Mutations at the interface between a nanobody and a Dabb family protein

The nanobody covered a patch of a Dabb family protein from a Bacteroidales bacterium, made up of a helix, the loop after it, an adjoining strand and part of a second helix. All structures and binding effects described here were computed with a model, and none was measured.

Target sequence: MVRYCVMWKFKPSDGKTSKELAEDVKEKYESLLGLVPGLKSIEVGVNRNEGKTSYDAVMLADFDNWEALAAYKADTLRGNVIQYVKTIAEVRAKVEYER

Starting nanobody sequence: QVQLVESGGGVVQPGRSLRLSCAASGSVSSLDVMGWYRQAPGKQRELVASIRIASGITNYADSVKGRFTISRDNSKNTMYLQMNSLKPEDTAVYYCYAVEYLRSGGTIEIRDIYWGQGTQVTVSS

Here is the predicted structure of the unmutated complex.
């Protein structure tokens, strides 16, 4: 089992707050479940706290193995979500590990 | 258990339209995602379009964007694919597809995947 974790901080954009953008990102990523092969489970949490070191959202996704994660990273549907996120993300951080 | 039955396939000329229907029956209130896949001869099955039932969020393959529209009638548990400006490369068997999630706190997982038997769409001049 491989876990892929990504955190973002969003800049306000298109009349939306960073937390509203985080909710949009949550729906877009969670909608990939059942459409992208090898994505076994997902959660996107929207941070209810604010502060200089606080990020706005975290994605926690589980994959069967490293090959499944690699296929997810190359997937076109996931790629479309990334293209959107790149227009609104200020900071991005990630961790990948076996569990 | 959920059963999915497609209809509306056929033979049409390029540039014409077809509307596919997928009727869902059984424990349909448990479904989280519905969509359409297609498989052309000698090719792998590919996603065409999907809709997340609760939010209405849709996804489309790049090859069909602007031409195809997925929609759903919640009162009839029926999903539709409106296929406009059809091209020969759209020729395929189209499959209705549905996913049931398992929720554990904020985490979602796949509980079950359901497939229809397929409906043939042929676009030829």
């Amino acid at each position: 089992m491989v876990r892929y974790c990504v955190m973002w901080k969003f800049k306000p954009s298109d009349g939306k707050t960073s937390k509203e953008l985080a909710e949009d990102v949550k729906e877009k990523y969670e909608s990939l479940l059942g459409l992208v092969p090898g994505l076994k489970s997902i959660e996107v949490g929207v941070n209810r706290n604010e502060g200089k070191t606080s990020y706005d959202a975290v994605m926690l996704a589980d994959f069967d193995n490293w090959e499944a994660l690699a296929a997810y990273k190359a997937d076109t549907l996931r790629g479309n979500v990334i293209q959107y996120v790149k227009t609104i993300a200020e900071v991005r951080a990630k961790v990948e590990y076996e569990r | 258990q959920v059963q999915l039955v497609e209809s509306g396939g056929g033979v049409v000329q390029p540039g014409r339209s077809l509307r596919l229907s997928c009727a869902a029956s059984g424990s349909v209130s448990s479904l989280d995602v519905m969509g359409w896949y297609r498989q052309a001869p000698g090719k792998q099955r590919e996603l065409v379009a999907s809709i997340r039932i609760a939010s209405g969020i849709t996804n489309y393959a790049d090859s069909v964007k602007g031409r195809f529209t997925i929609s759903r009638d919640n009162s009839k548990n029926t999903m539709y694919l409106q296929m406009n400006s059809l091209k020969p490369e759209d020729t395929a068997v189209y499959y209705c597809y549905a996913v049931e999630y398992l929720r554990s706190g904020g985490t979602i997982e796949i509980r079950d995947i359901y497939w229809g038997q397929g409906t043939q769409v042929t676009v030829s001049s």

Residues were numbered sequentially along each chain, without an antibody scheme. Initially, the nanobody's CDR2 faced target Glu27, Ser31 and Leu35, while CDR3 lay over target Leu33 and Gly34 and along the strand at Ser41 to Glu43. Each round mutated the best design so far and was compared with it.

Round 1 put lysine in place of Arg111 in CDR3, and the modelled interface was essentially unchanged. Neither positively charged side chain made a steady contact with the target. The mutation was not kept.

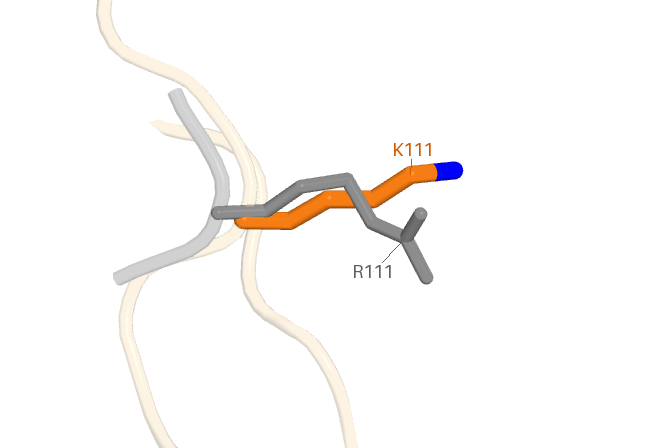
Lysine (orange) in place of Arg111 (gray), with no target residue (blue in the close-ups) near enough to be drawn. These views use one predicted model apiece and draw its polar contacts as dashes; the text counts only contacts that most of the models share.

With threonine in place of Ile108 in CDR3, round 2 was predicted to bind far worse. Isoleucine had packed against target Glu30, Leu33 and Ile42, and its backbone had hydrogen-bonded to that of Ile42. The variant could not be placed reliably, suggesting that a smaller, more polar side chain suited this largely hydrophobic spot poorly.

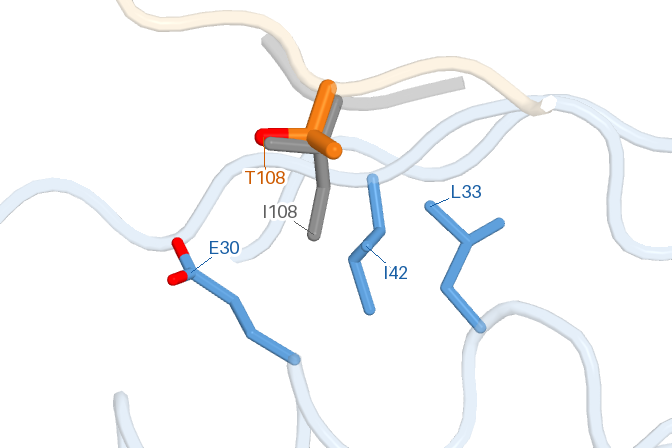
Threonine in place of Ile108, with target Glu30, Leu33 and Ile42.

Histidine in place of Asn59 in CDR2 left predicted binding about the same in round 3. It preserved the packing against target Leu35 and added a hydrogen bond to target Ser31, which brought no evident benefit. Asparagine stayed.

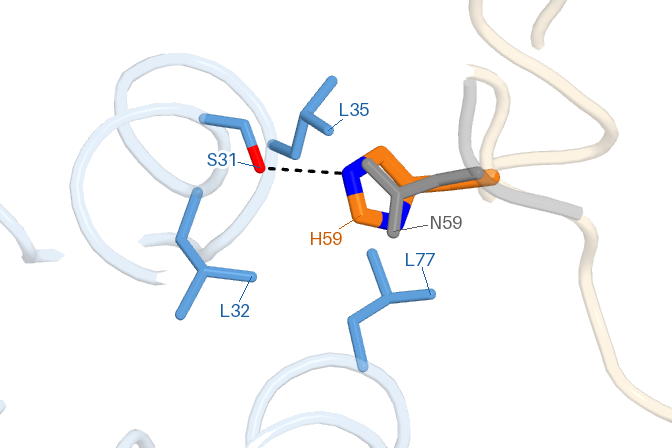
Histidine in place of Asn59, with target Ser31, Leu32, Leu35 and Leu77.

Round 4 combined isoleucine in place of Tyr101, glycine in place of Thr107 and asparagine in place of Glu109, all in CDR3. The modelled interface deteriorated sharply, and no dependable binding arrangement emerged. Tyr101 had packed on target Leu33 and hydrogen-bonded to its backbone, Thr107 had hydrogen-bonded to target Glu43, and Glu109 had rested against target Ser41. The loss could not be assigned to any one mutation.

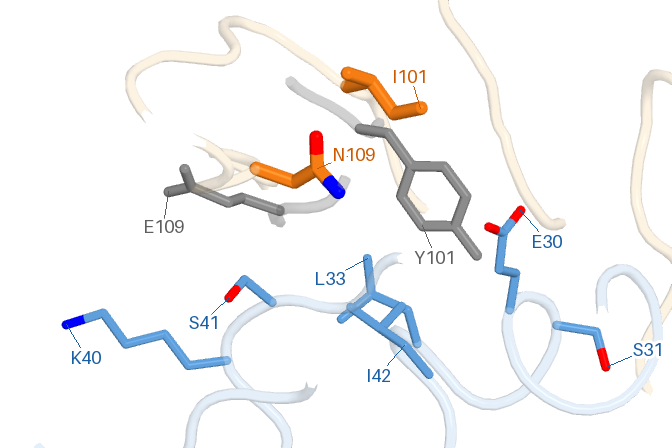
Isoleucine in place of Tyr101 and asparagine in place of Glu109, overlaid on the earlier design's pose near target Leu33 and Ser41.

In round 5, tyrosine in place of Ser55 in CDR2 made no appreciable difference to the modelled interface. Like serine, the large ring only grazed target Glu27, and it was not adopted.

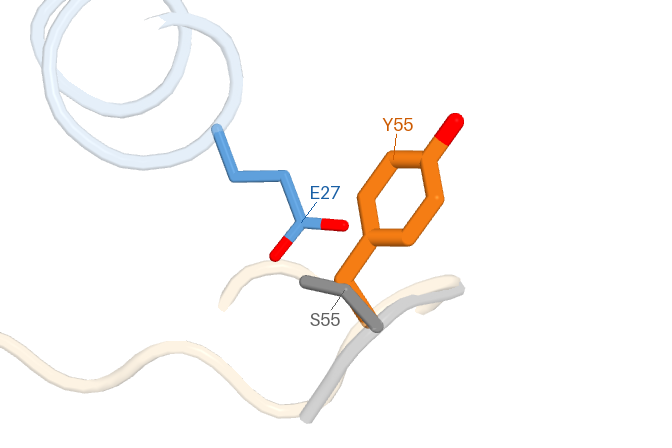
Tyrosine in place of Ser55, with target Glu27.

Round 6 paired leucine in place of Tyr101 with tyrosine in place of Ile108 and was predicted to bind much worse. Both original residues had packed against target Leu33, and the variant's position on the target was uncertain. Losing the ring at 101, crowding at 108, or both could have been responsible.

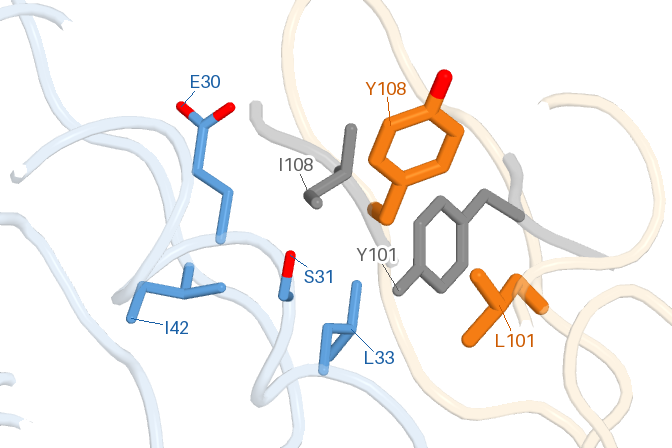
Leucine in place of Tyr101 and tyrosine in place of Ile108, with target Glu30, Ser31, Leu33 and Ile42.

Phenylalanine in place of Tyr101 improved the modelled interface in round 7. The ring still packed on target Leu33, although the hydrogen bond to its backbone disappeared with the hydroxyl. Elsewhere, nanobody Tyr37 met target Pro37, nanobody Ile110 gained packing and a backbone hydrogen bond with target Lys40, and nanobody Ile108 stopped packing on target Ile42. The ring therefore seemed to matter more than the hydroxyl, and the variant became the best design so far.

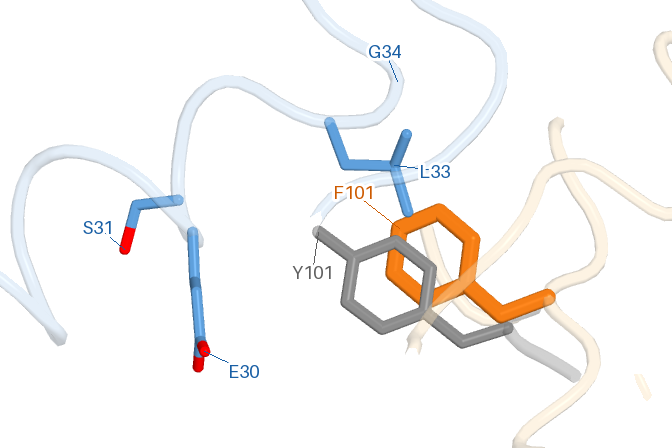
Phenylalanine in place of Tyr101, with target Glu30, Ser31, Leu33 and Gly34.

Round 8 introduced leucine in place of Val33 in CDR1, and predicted binding improved. Valine had scarcely reached target Gly34 and Leu35, whereas the longer leucine packed against both, while nanobody Val99 lost contact with Gly34. Because glycine has no side chain, it probably left room for a hydrophobic group to settle against the loop. The leucine was carried forward.

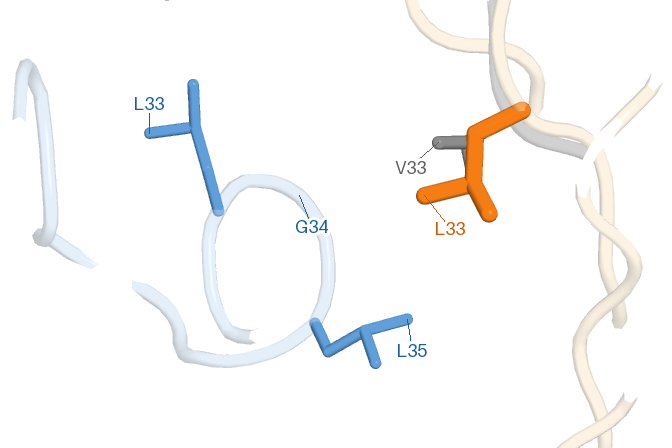
Leucine in place of nanobody Val33, with target Leu33, Gly34 and Leu35.

Round 9 placed glycine in place of Thr107, asparagine in place of Glu109 and leucine in place of Ile110. The modelled interface deteriorated greatly, leaving no trustworthy pose. These CDR3 residues had contacted target Glu43, Ser41 and Lys40 along the strand, and Ile110 had also packed on target Leu33. Disturbed pairing with the strand was a plausible cause, though no single mutation was isolated.

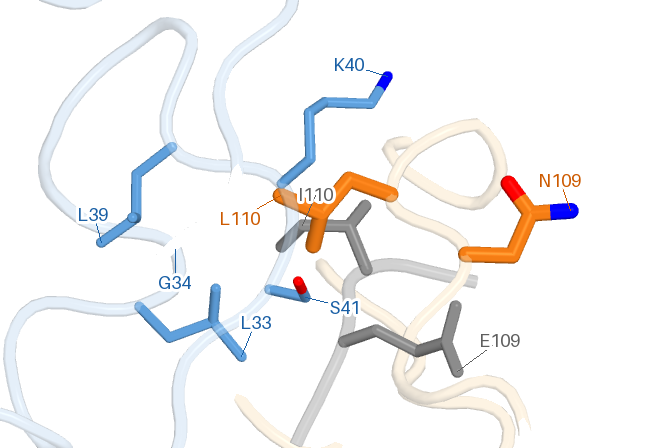
Asparagine in place of Glu109 and leucine in place of Ile110, overlaid on the earlier design's pose near target Leu33, Lys40 and Ser41.

With phenylalanine in place of nanobody Leu33, round 10 was predicted to bind far worse. The ring kept the contacts with target Gly34 and Leu35 and also reached target Leu33, but nanobody Tyr97 lost its hydrogen bond to the Gly34 backbone. The extra bulk may have unsettled a close fit around the loop.

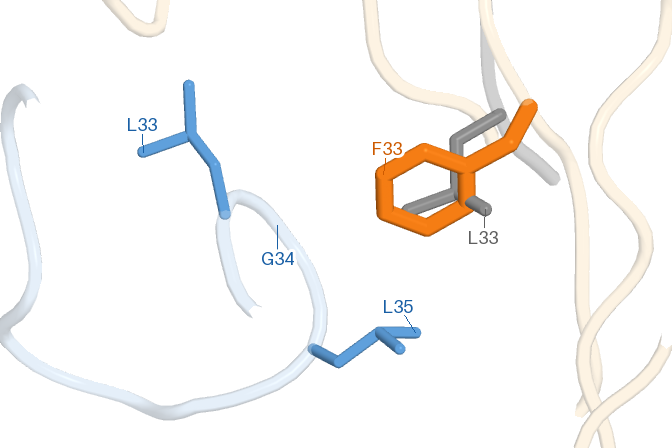
Phenylalanine in place of nanobody Leu33, with target Leu33, Gly34 and Leu35.

Round 11 brought together leucine in place of Arg52, tryptophan in place of Tyr97 and methionine in place of Ile108. Predicted binding fell steeply, and the complex could not be modelled with confidence. Arg52 in CDR2 and Tyr97 in CDR3 had hydrogen-bonded to the backbones of target Ser31 and Gly34, respectively, and Ile108 had packed against target Glu30 and Leu33. Their separate contributions remained unresolved.

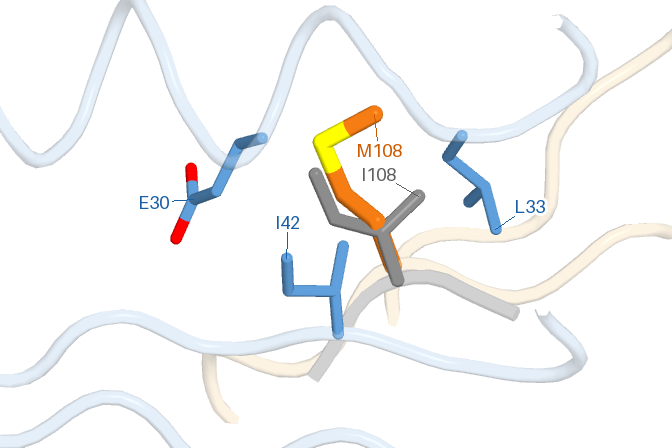
Methionine in place of Ile108, with target Glu30, Leu33 and Ile42.

In round 12, glycine in place of Ser50, methionine in place of Asn59 and tyrosine in place of Phe101 together improved the modelled interface. Glycine in CDR2, like serine, hardly touched target Leu35. Methionine extended asparagine's contact with Leu35 to target Ser31, Leu32 and Leu77, a mostly hydrophobic patch suited to its flexible, nonpolar chain. Tyrosine restored the hydrogen bond to the backbone of target Leu33. Elsewhere, nanobody Ser55 gained a hydrogen bond to target Glu27, while nanobody Ile110 let go of target Lys40. All three mutations were kept, with the credit undivided.

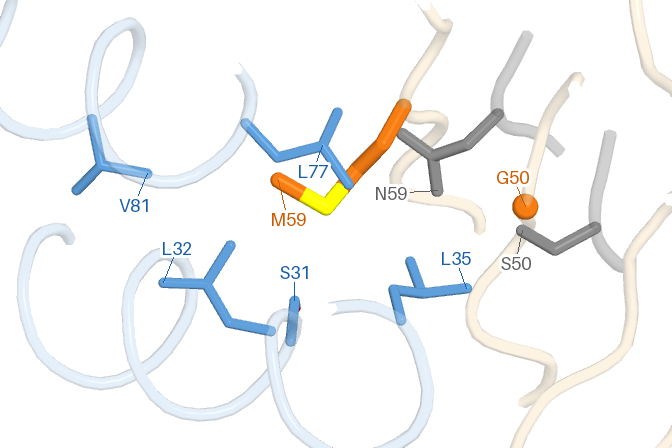
Glycine in place of Ser50 and methionine in place of Asn59, with target Ser31, Leu32, Leu35 and Leu77.

Round 13, with isoleucine in place of nanobody Leu33 and asparagine in place of Tyr101, was predicted to bind much worse. Isoleucine still packed on target Gly34 and Leu35, and asparagine touched target Leu33 but lacked tyrosine's hydrogen bond. Nanobody Arg52 and Ser55 also lost their hydrogen bonds to the target helix. Either the altered branching at 33 or the missing ring at 101 could have shifted the fit.

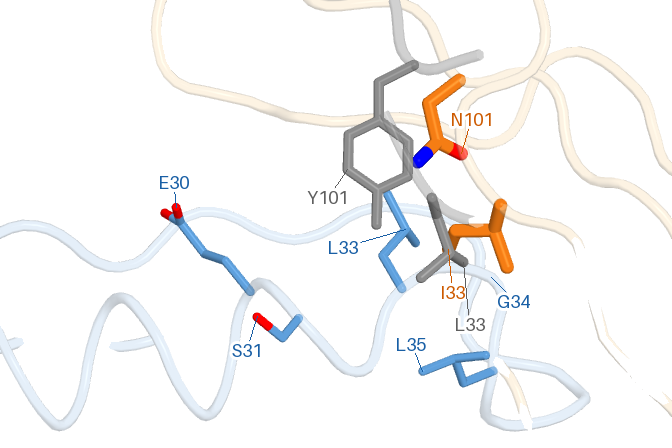
Isoleucine in place of nanobody Leu33 and asparagine in place of Tyr101, with target Leu33, Gly34 and Leu35.

Tryptophan in place of Tyr97 and serine in place of Ile108 caused a large deterioration of the modelled interface in round 14. Tryptophan packed on target Gly34 and Leu35 but gave up the hydrogen bond to the Gly34 backbone. Serine retained the backbone pairing with target Ile42 but none of isoleucine's packing. That loss was consistent with round 2, although tryptophan may also have contributed.

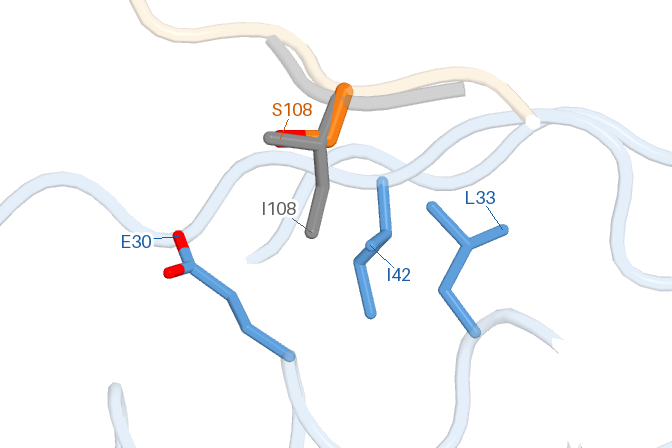
Serine in place of Ile108, with target Glu30, Leu33 and Ile42.

Round 15 restored serine in place of Gly50, and the design was predicted to bind worse. Serine packed against target Leu35, but nanobody Met59 lost contact with both Leu35 and target Ser31. A new hydrogen bond from nanobody Asp62 to target Asn80 did not compensate. Glycine, which stayed, probably helped by leaving space for the methionine.

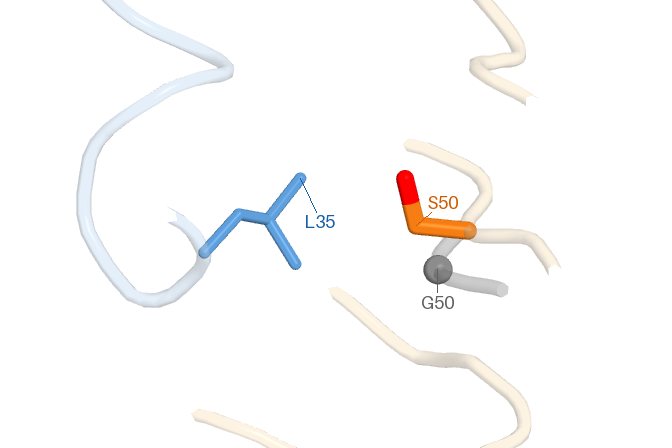
Serine in place of Gly50, with target Leu35.

In round 16, alanine in place of nanobody Leu33 made the modelled interface deteriorate markedly. The methyl group had no steady contact with the target, and nanobody Val99 touching target Gly34 again did not make up for this. With the valine and phenylalanine results, this suggested that the site favored a side chain of about leucine's size.

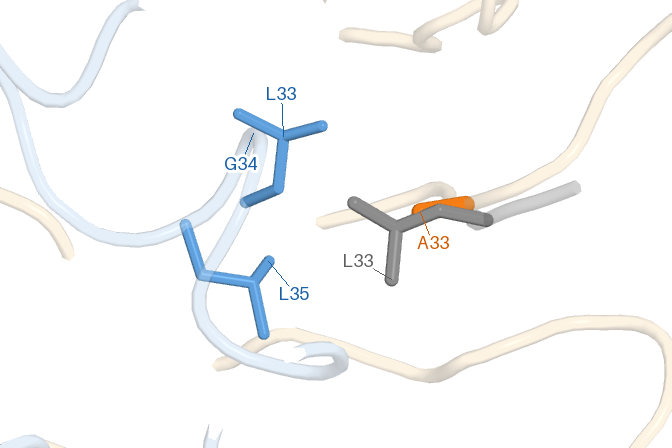
Alanine in place of nanobody Leu33, with target Leu33, Gly34 and Leu35.

Round 17 combined threonine in place of Arg52 with methionine in place of Ser55 and was predicted to bind better. Threonine kept the packing on target Ser31 but lost arginine's hydrogen bonds to that residue and to the backbone of target Glu30. Methionine packed against target Glu27, where serine had formed a hydrogen bond. Nanobody Tyr97 also gained packing on target Gly34, while Met59 drew away from target Leu32. The lost bonds may have been worth little where water could compete for them. Both mutations were carried forward, their individual effects unknown.

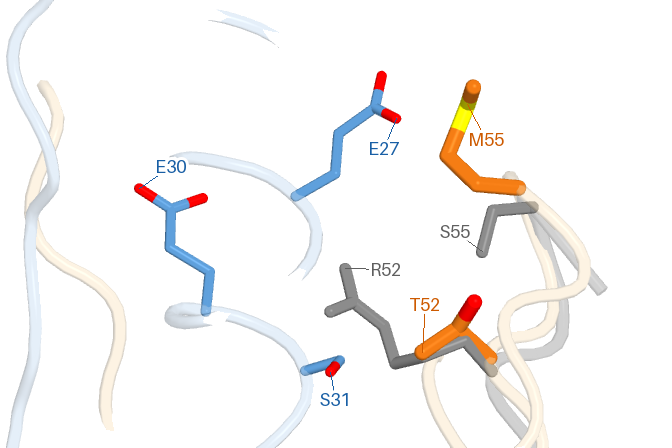
Threonine in place of Arg52 and methionine in place of Ser55, with target Glu27, Glu30 and Ser31.

With valine in place of Tyr101, predicted binding became far worse in round 18. Valine only brushed target Leu33 and made no hydrogen bond to it. Despite some new contacts elsewhere, nanobody Leu33 and Tyr97 stopped packing on target Gly34, and Ile108 on target Ile42. The ring may thus have supported neighboring contacts as well as its own.

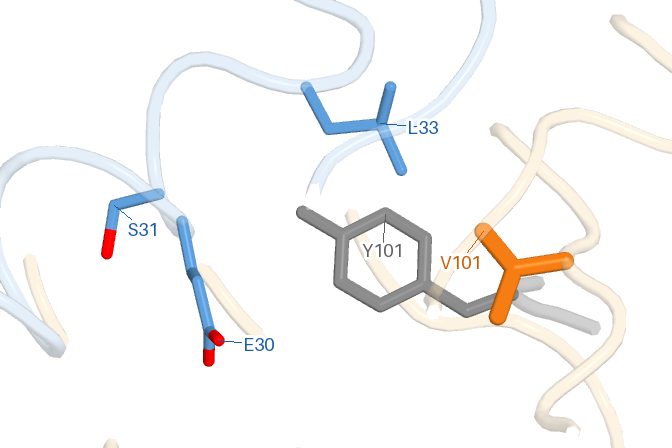
Valine in place of Tyr101, with target Glu30, Ser31 and Leu33.

The design from round 17 was the best overall, with a confidently modelled interface and far better predicted binding than the start. It differed from the starting nanobody by Leu33, Gly50, Thr52, Met55 and Met59.

Final nanobody sequence: QVQLVESGGGVVQPGRSLRLSCAASGSVSSLDLMGWYRQAPGKQRELVAGITIAMGITMYADSVKGRFTISRDNSKNTMYLQMNSLKPEDTAVYYCYAVEYLRSGGTIEIRDIYWGQGTQVTVSS

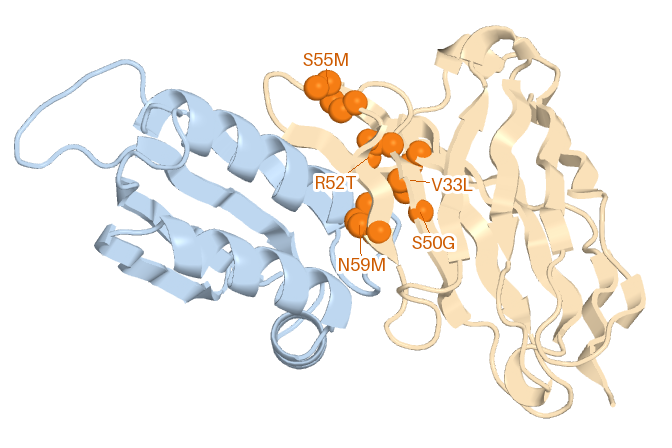
The final complex, with the target pale blue, the nanobody pale orange and the side chains that differ from the start as orange spheres.

Overall, the predictions favored close hydrophobic packing around the target's Leu33, Gly34 and Leu35 loop, with CDR3 paired to the adjoining strand. In the nanobody, this meant leucine at 33, an aromatic ring at 101, and isoleucine at 108 with its backbone bonded to target Ile42. The favored CDR2 had glycine at 50 beside methionine at 59, and the pair of threonine at 52 and methionine at 55 against the helix. Tyr97, bonded to the target Gly34 backbone, and Thr107, Glu109 and Ile110 appeared worth preserving, although they were changed only in combinations. The predictions argued against much smaller or bulkier residues at 33, nonaromatic residues at 101 and small polar residues at 108, and added hydrogen bonds did not reliably improve the modelled interface.